User: How can a nanobody hold a surface that mixes greasy helix and loop residues with a cluster of acidic side chains? It has to bury the oily part and answer the negative charge at once. The target is a HigA family addiction module antitoxin from Propionibacteriaceae, and both chains are numbered sequentially.
Target sequence: MTTLGATVAAPIHPGEILMEELLIPLGISQRRLSVATGLSLQEISELVHCKCRITSDLAHRLAAYFGTSDQFWFDLQDSYDLESAEAACLC
Starting nanobody sequence: QVQLQESGGGLVQPGGSLRLSCAASGDISDMKTMGWYRQAPGHQRELVAVKYKRRPPGYTESVKGRFTISRDNARKMVYLQMNSLKPEDTAVYYCNANPSLLALLFGGDGEYWGQGTQVTVSS

Predicted complex (target, then binder):
Amino acid sequence: MTTLGATVAAPIHPGEILMEELLIPLGISQRRLSVATGLSLQEISELVHCKCRITSDLAHRLAAYFGTSDQFWFDLQDSYDLESAEAACLC
Amino acid sequence: QVQLQESGGGLVQPGGSLRLSCAASGDISDMKTMGWYRQAPGHQRELVAVKYKRRPPGYTESVKGRFTISRDNARKMVYLQMNSLKPEDTAVYYCNANPSLLALLFGGDGEYWGQGTQVTVSS
């Protein structure tokens, strides 16, 4: 049972989505993202290395830049939290 | 379109080792995740190990320190080294690959599965 998708899925952090599905395919550097969103390079680095959670400020700034909803980013965080808890429970 | 084929399963005594191989029919360098799942009789298929593009691999708790996933894009192979095997590791092991993280999360095309290889750990 997942938020979306089929069989038990690997946990996918929102930073993985940012890096692999947005920045790399669109050719956007972390520096360019920093300038465009006002997020520091350190904040962006922490997110793409999956070291921080999606906060309201992060969701808002990313949504504005990429043209998604804020909820898109919150849903990614919720899915990650669920999959990570389920993996621990299945040990 | 990519096809995955596992090999390397078999019967082994507790404490033994096996190396599973997953051969892909095509280029796997663009896969966003590759991983191993297992299914024992009467149980749901569960994640064992996952290899991400740029993050350290993930492992289910019961195999941490004993199993190692690795990936060889040049040879189009994914491996699972299984050490210190226990009877509870007995299962059919499946190779899995995903070219899109969004499709994986939100129900899209492109998930690939192998046919499975049996691993039996018994005295």
């Amino acid at each position: 049972m997942t938020t979306l998708g089929a069989t038990v899925a690997a946990p996918i952090h929102p930073g993985e989505i940012l890096m692999e599905e947005l920045l790399i395919p669109l050719g956007i550097s972390q520096r360019r993202l920093s300038v465009a969103t006002g997020l520091s390079l350190q904040e962006i680095s922490e997110l793409v290395h999956c070291k921080c959670r999606i906060t309201s400020d992060l969701a808002h700034r990313l949504a504005a830049y990429f043209g998604t909803s804020d909820q898109f980013w919150f849903d990614l965080q919720d899915s990650y939290d669920l999959e990570s808890a389920e993996a621990a429970c299945l040990c | 379109q990519v096809q995955l084929q596992e090999s390397g399963g078999g019967l082994v005594q507790p404490g033994g080792s096996l190396r599973l191989s997953c051969a892909a029919s095509g280029d796997i360098s663009d896969m966003k995740t590759m991983g191993w799942y297992r299914q024992a009789p009467g149980h749901q298929r569960e994640l064992v190990a996952v290899k991400y593009k740029r993050r350290p691999p993930g492992y289910t708790e019961s195999v941490k320190g004993r199993f190692t996933i690795s990936r060889d894009n040049a040879r189009k192979m994914v491996y699972l080294q299984m050490n210190s095997l226990k009877p509870e590791d007995t299962a059919v092991y499946y190779c899995n690959a995903n070219p899109s993280l969004l499709a994986l999360l939100f129900g899209g095309d492109g998930e690939y599965w192998g046919q499975g290889t049996q691993v039996t750990v018994s005295s």
What holds the starting design in place?

Reply: One caution first: the structures and the verdicts here all come from computation, and no binding has been measured. In the starting model, CDR3 supplies the greasy part. L101, L102, L104 and L105 cover target residues I12, I17 and F72 between them, and F106 sits on F72 and L76. The basic residues face the acids: K32 in CDR1 pairs with target E21, and R54 in CDR2 with E20. This design is the first running best.

User: Take R55K/L105F. What do those two binder residues do beforehand?

Reply: R55, in CDR2, rests against target E16 and C50, while L105, in CDR3, packs against I12 and I17. The variant is disfavored by the calculation, so the running best stands. Its placement is too uncertain for new contacts to be read. Phenylalanine is bulkier than leucine and may fit poorly, but the R55K mutation could equally be responsible.

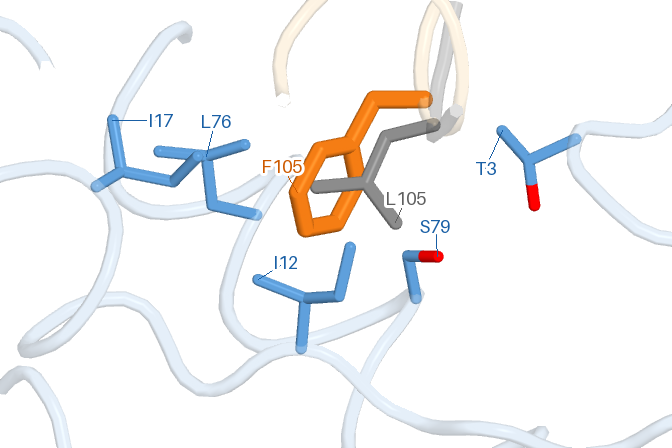
L105F, with the old side chain in gray, the new one in orange and target residues T3, I12, I17, L76 and S79 in blue. These views use one predicted model apiece and draw its polar contacts as dashes; the description keeps to bonds found in a majority of the models.

User: What about two histidines, K32H/Y52H?

Reply: K32 forms a salt bridge with target E21 and hydrogen-bonds to the backbone of E20. Y52, in CDR2, hydrogen-bonds to the backbone of P11 and lies against I12. The calculation strongly disfavors this variant, and its model gives no dependable contacts. Histidine is usually mostly uncharged, so weaker pairing with the acids is a plausible cause, though the two mutations aren't separated.

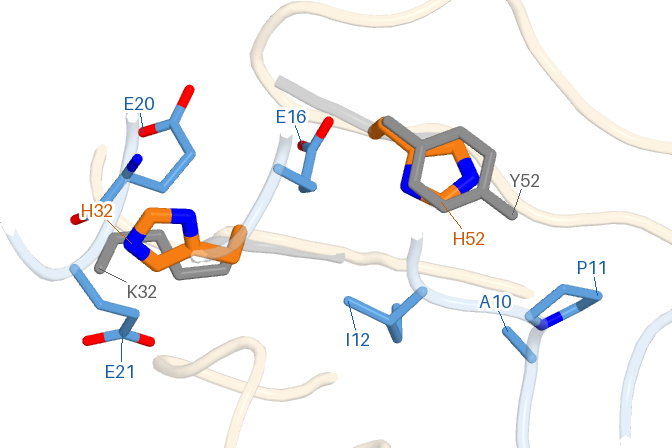
K32H and Y52H, with the variant laid onto the earlier design's pose, near target residues A10, P11, I12, E16, E20 and E21.

User: Now V50A/L105F, which brings back the phenylalanine with a different partner.

Reply: V50, in CDR2, touches target A10, and L105 still covers I12 and I17. This variant is strongly disfavored, a heavier penalty than L105F drew alongside R55K. The new contacts can't be trusted. Alanine is smaller than valine and offers less greasy surface, which may add to the loss, but L105F has yet to be tried alone.

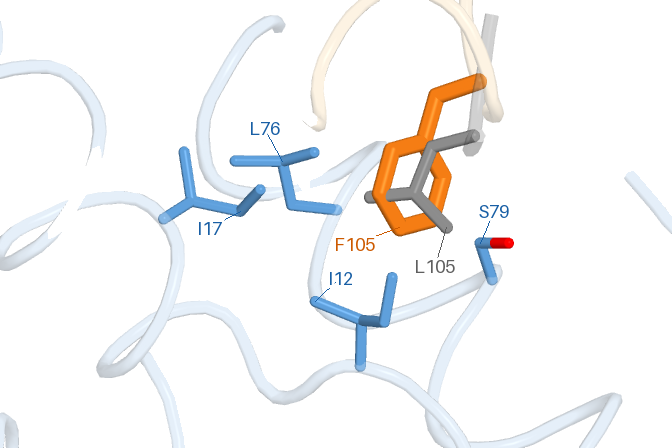
L105F near target residues I12, I17, L76 and S79.

User: Does a smaller residue suit position 105? Consider S100G/L105V.

Reply: S100, in CDR3, only grazes target E21, while L105 makes the greasy contact with I12 and I17. Again the variant is strongly disfavored, without a reliable pose. Valine is shorter than leucine and may fill the space less well. Glycine also removes the side chain at 100, so the blame stays shared.

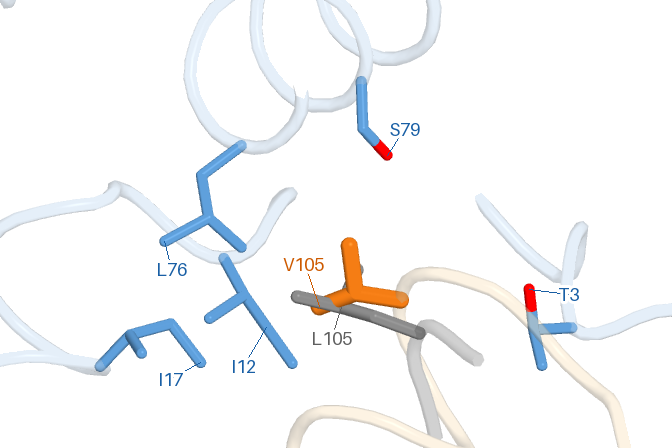
L105V near target residues T3, I12, I17, L76 and S79.

User: Try K32N alone, on the unchanged running best.

Reply: That isolates the lysine that pairs with target E21 and hydrogen-bonds to the backbone of E20. The calculation strongly disfavors the swap, and the model doesn't settle where N32 goes. Asparagine is polar but uncharged, so the likely cost is the lost attraction to the acids.

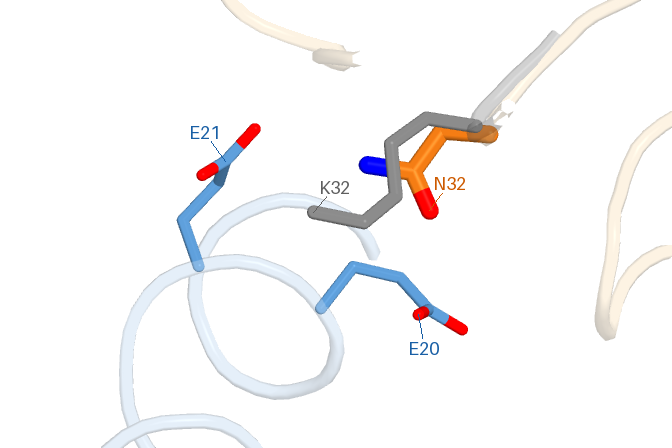
K32N, with the variant laid onto the earlier design's pose, near target residues E20 and E21.

User: And Y52D/L102I?

Reply: Y52 hydrogen-bonds to the backbone of target P11 and packs on I12. L102, in CDR3, lies against I17, E21 and F72, and its own backbone hydrogen-bonds to E21. Together the mutations are strongly disfavored, and no firm contacts emerge. Aspartate puts a negative charge where an aromatic ring met greasy I12, a likely mismatch, but L102I may contribute too.

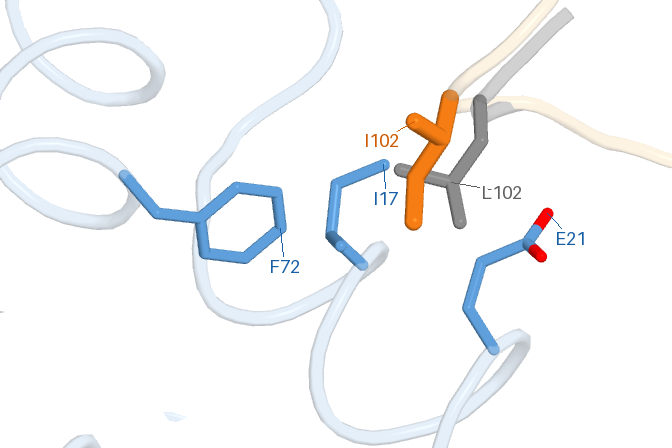
L102I near target residues I17, E21 and F72.

User: What does S100N do by itself?

Reply: S100 has only a marginal contact with target E21. This variant is favored by the calculation, so N100 is carried forward in the new running best. N100 still only grazes E21, while framework residue L47 gains a backbone-to-backbone hydrogen bond with target V8. That bond may help, but the contacts don't really explain the gain.

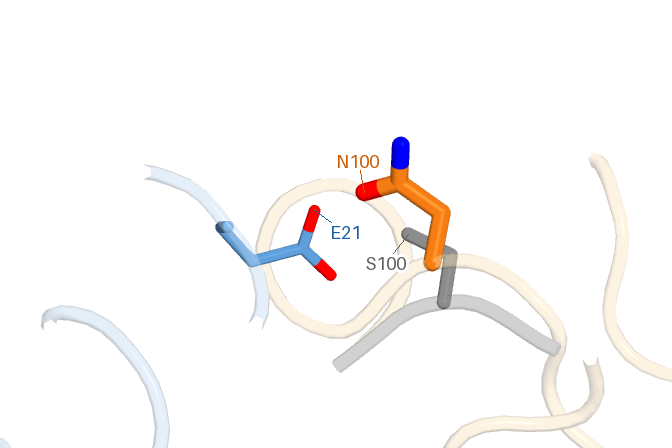
S100N near target residue E21.

User: With N100 in place, consider L104Y.

Reply: L104, in CDR3, packs against target I12. The mutation is strongly disfavored, so L104 stays. Y104 keeps the I12 contact, but the whole pose shifts: R55 gains hydrogen bonds to the backbones of A10 and P11, while Y52 loses its own to P11, V50 leaves A10, and L47 loses its bond with V8. The larger side chain probably forces the shift, and the gains don't seem to repay the losses.

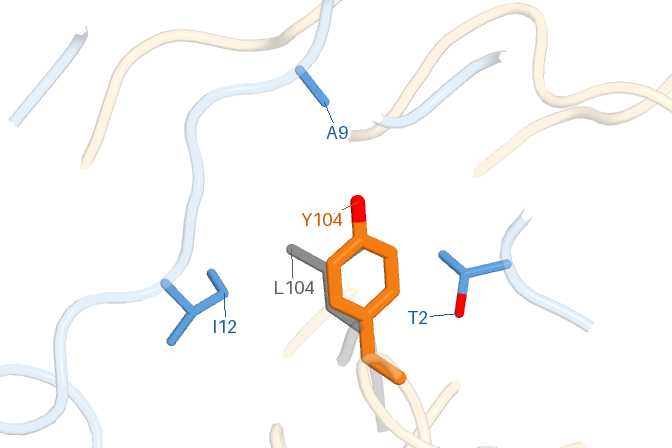
L104Y near target residues T2, A9 and I12.

User: Could an aromatic replace the lysine, as in K32Y?

Reply: K32 still stands beside target E20 and E21, paired with the latter. K32Y is strongly disfavored, and its pose is unresolved. Tyrosine can hydrogen-bond and pack but carries no positive charge. Since asparagine alone also fails in the prediction, charge looks like the property that matters.

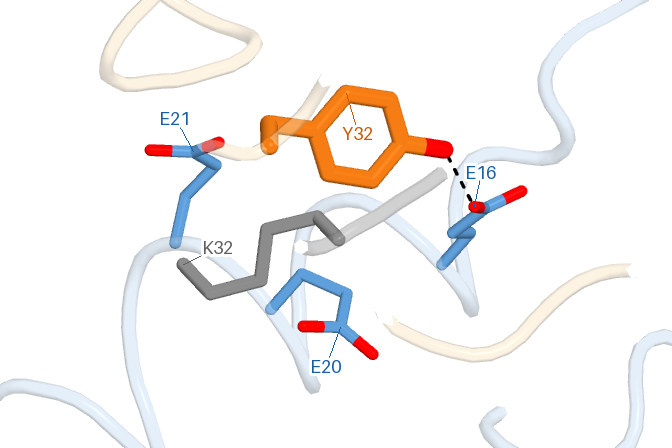
K32Y near target residues E16, E20 and E21.

User: What if F106 loses its ring, in F106I?

Reply: F106, in CDR3, packs on target F72 and L76. The calculation disfavors the variant, though less severely than K32Y. I106 finds no lasting contact with the target. Isoleucine is greasy but smaller and not aromatic, so it probably can't cover the same surface.

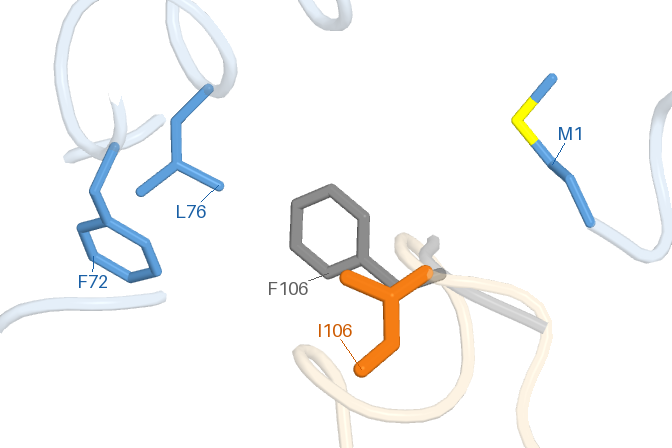
F106I near target residues M1, F72 and L76.

User: Next is N100S/G107Y, which restores the original serine and adds a tyrosine.

Reply: N100 barely meets target E21, and G107, in CDR3, has no steady contact. The variant is disfavored. S100 now hydrogen-bonds to E21, yet the pose shifts and L47 loses its bond with V8. Y107 finds nothing stable to touch. Going back to serine undoes a favored mutation, so the drop can't be pinned on G107Y.

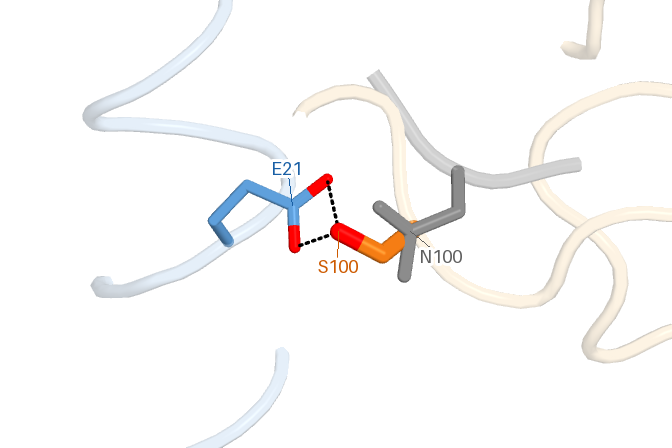
N100S near target residue E21.

User: And R54I/G108E?

Reply: R54 forms a salt bridge with target E20 and packs on E20 and I24; G108, in CDR3, makes no steady contact. This variant too is disfavored. I54 moves onto M19 and H49, E108 touches nothing lasting, and F106 loses L76 as the pose shifts. Losing a positive charge beside E20 is a likely cost, though G108E isn't ruled out.

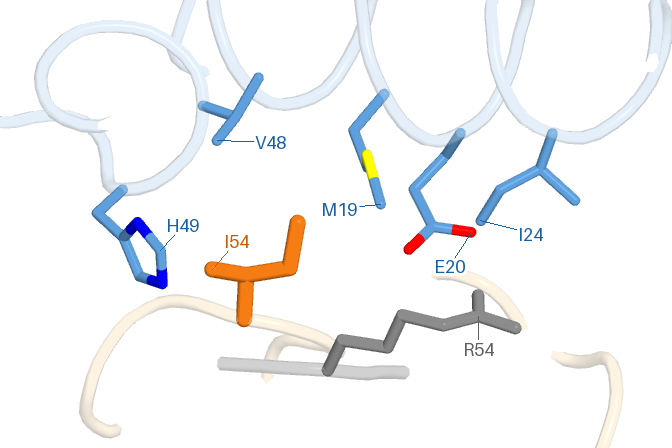
R54I near target residues M19, E20, I24, V48 and H49.

User: Does L104F manage better than tyrosine did?

Reply: L104 is still the residue against target I12. L104F is strongly disfavored as well, this time with no reliable placement. Phenylalanine lacks tyrosine's hydroxyl, yet both fail here, so added bulk is the simpler explanation.

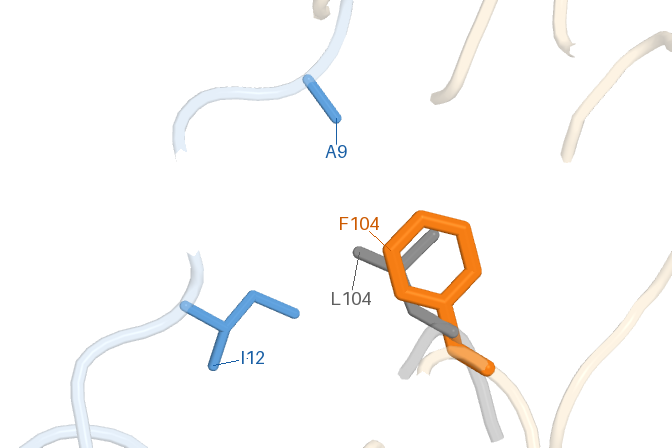
L104F near target residues A9 and I12.

User: What about N100H?

Reply: N100 makes only slight contact with target E21. Even so, the calculation strongly disfavors histidine here, and the pose is unclear. Histidine is larger than asparagine, but the contacts don't show why that should cost so much.

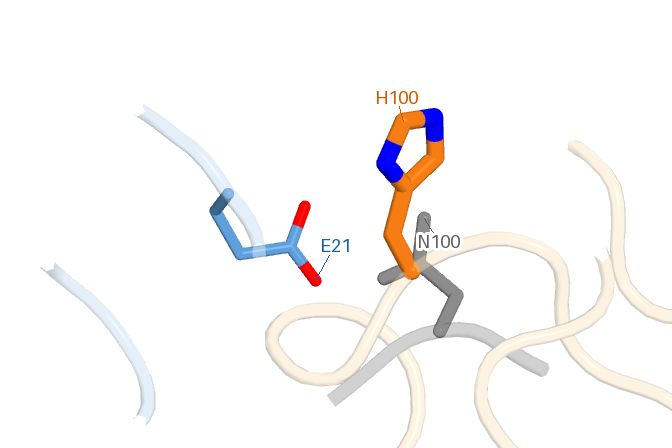
N100H near target residue E21.

User: Consider Y52I/L104Y, which pairs the earlier tyrosine with a change in CDR2.

Reply: In the running best, Y52 hydrogen-bonds to the backbone of target P11 and packs on E16, and L104 covers I12. The pair is favored, so I52 and Y104 both join N100 in the running best. Y104 stays on I12, I52 barely reaches A9, and R55 hydrogen-bonds to the backbones of A10 and P11. F106 gains S79, although K32 packs less on E20 and the V50 and L47 contacts are lost. L104Y fails alone, so its benefit depends on Y52I; perhaps the smaller isoleucine makes room for the shifted pose.

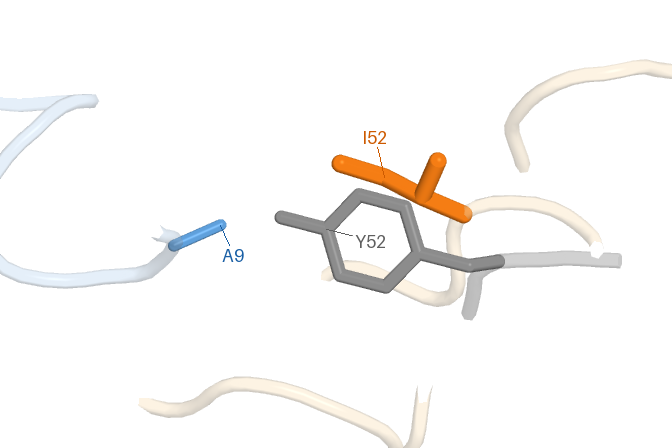
Y52I near target residue A9, with the old binder laid onto the new pose.

User: On that background, try L101I/G107V.

Reply: L101, in CDR3, packs on target I12, I17 and E20, and its backbone hydrogen-bonds to E21. G107 has no steady contact. The variant is strongly disfavored, and no contacts can be assigned with confidence. Isoleucine is as greasy as leucine but differently shaped, which may spoil a close fit. G107V could also be to blame.

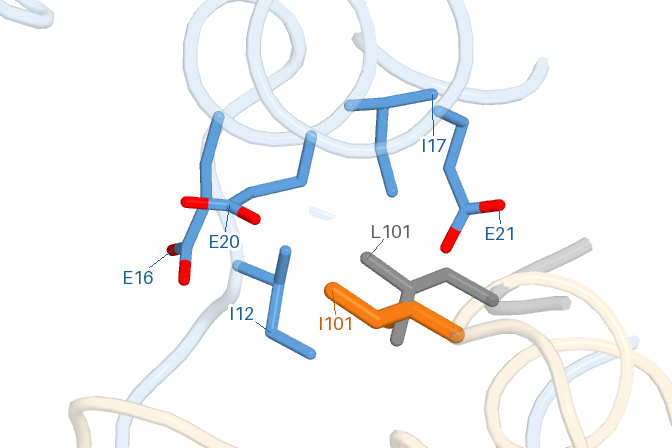
L101I near target residues I12, E16, I17, E20 and E21.

User: And M31F/F106W?

Reply: M31, in CDR1, has no steady target contact, while F106 packs on L76 and S79. The calculation favors the variant, so both mutations are carried forward. F31 still touches nothing lasting. W106 packs on F72, D75 and L76 and hydrogen-bonds to S79. Tryptophan's larger aromatic surface is the likelier source of the gain, but M31F isn't tested separately.

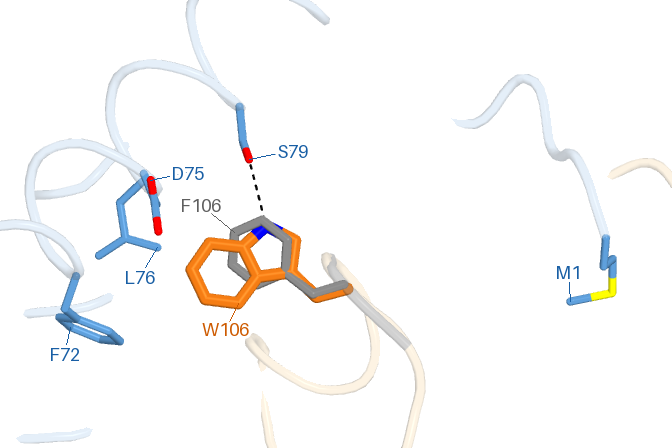
F106W near target residues M1, F72, D75, L76 and S79.

User: Where does that leave the design?

Reply: This last running best is the overall best, strongly favored over the start. It carries M31F/Y52I/S100N/L104Y/F106W, and its interface is modelled with confidence.
Final nanobody sequence: QVQLQESGGGLVQPGGSLRLSCAASGDISDFKTMGWYRQAPGHQRELVAVKIKRRPPGYTESVKGRFTISRDNARKMVYLQMNSLKPEDTAVYYCNANPNLLAYLWGGDGEYWGQGTQVTVSS

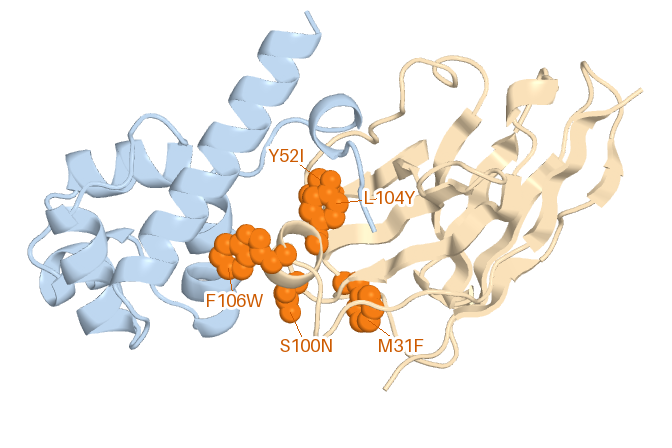
The whole final complex, with the target in pale blue, the binder in pale orange and the side chains that differ from the start as orange spheres.

User: So what does this target want from a binder?

Reply: The predictions favor positive charge facing the acids. K32 pairs with target E21, R54 with E20 and R55 with E16. Uncharged replacements at 32 fare badly even alone; the evidence at 54 and 55 comes only from paired mutations.

They also favor a greasy CDR3. Leucines at 101, 102 and 105 cover I12, I17 and F72, and every variant that alters one of them is disfavored, though always with a partner mutation. Position 106 wants a large aromatic: isoleucine loses the contact, while tryptophan arrives in a favored pair.

Positions 52 and 104 need to be chosen together. Tyrosine at 104 is favored with isoleucine at 52, but not with tyrosine there. At 100, asparagine is preferred to serine and histidine is poor, for reasons the contacts leave open.

What to avoid, then, is removing charge at 32, shrinking the aromatic at 106, or enlarging 104 without adjusting 52. Whether the final design truly binds remains unknown.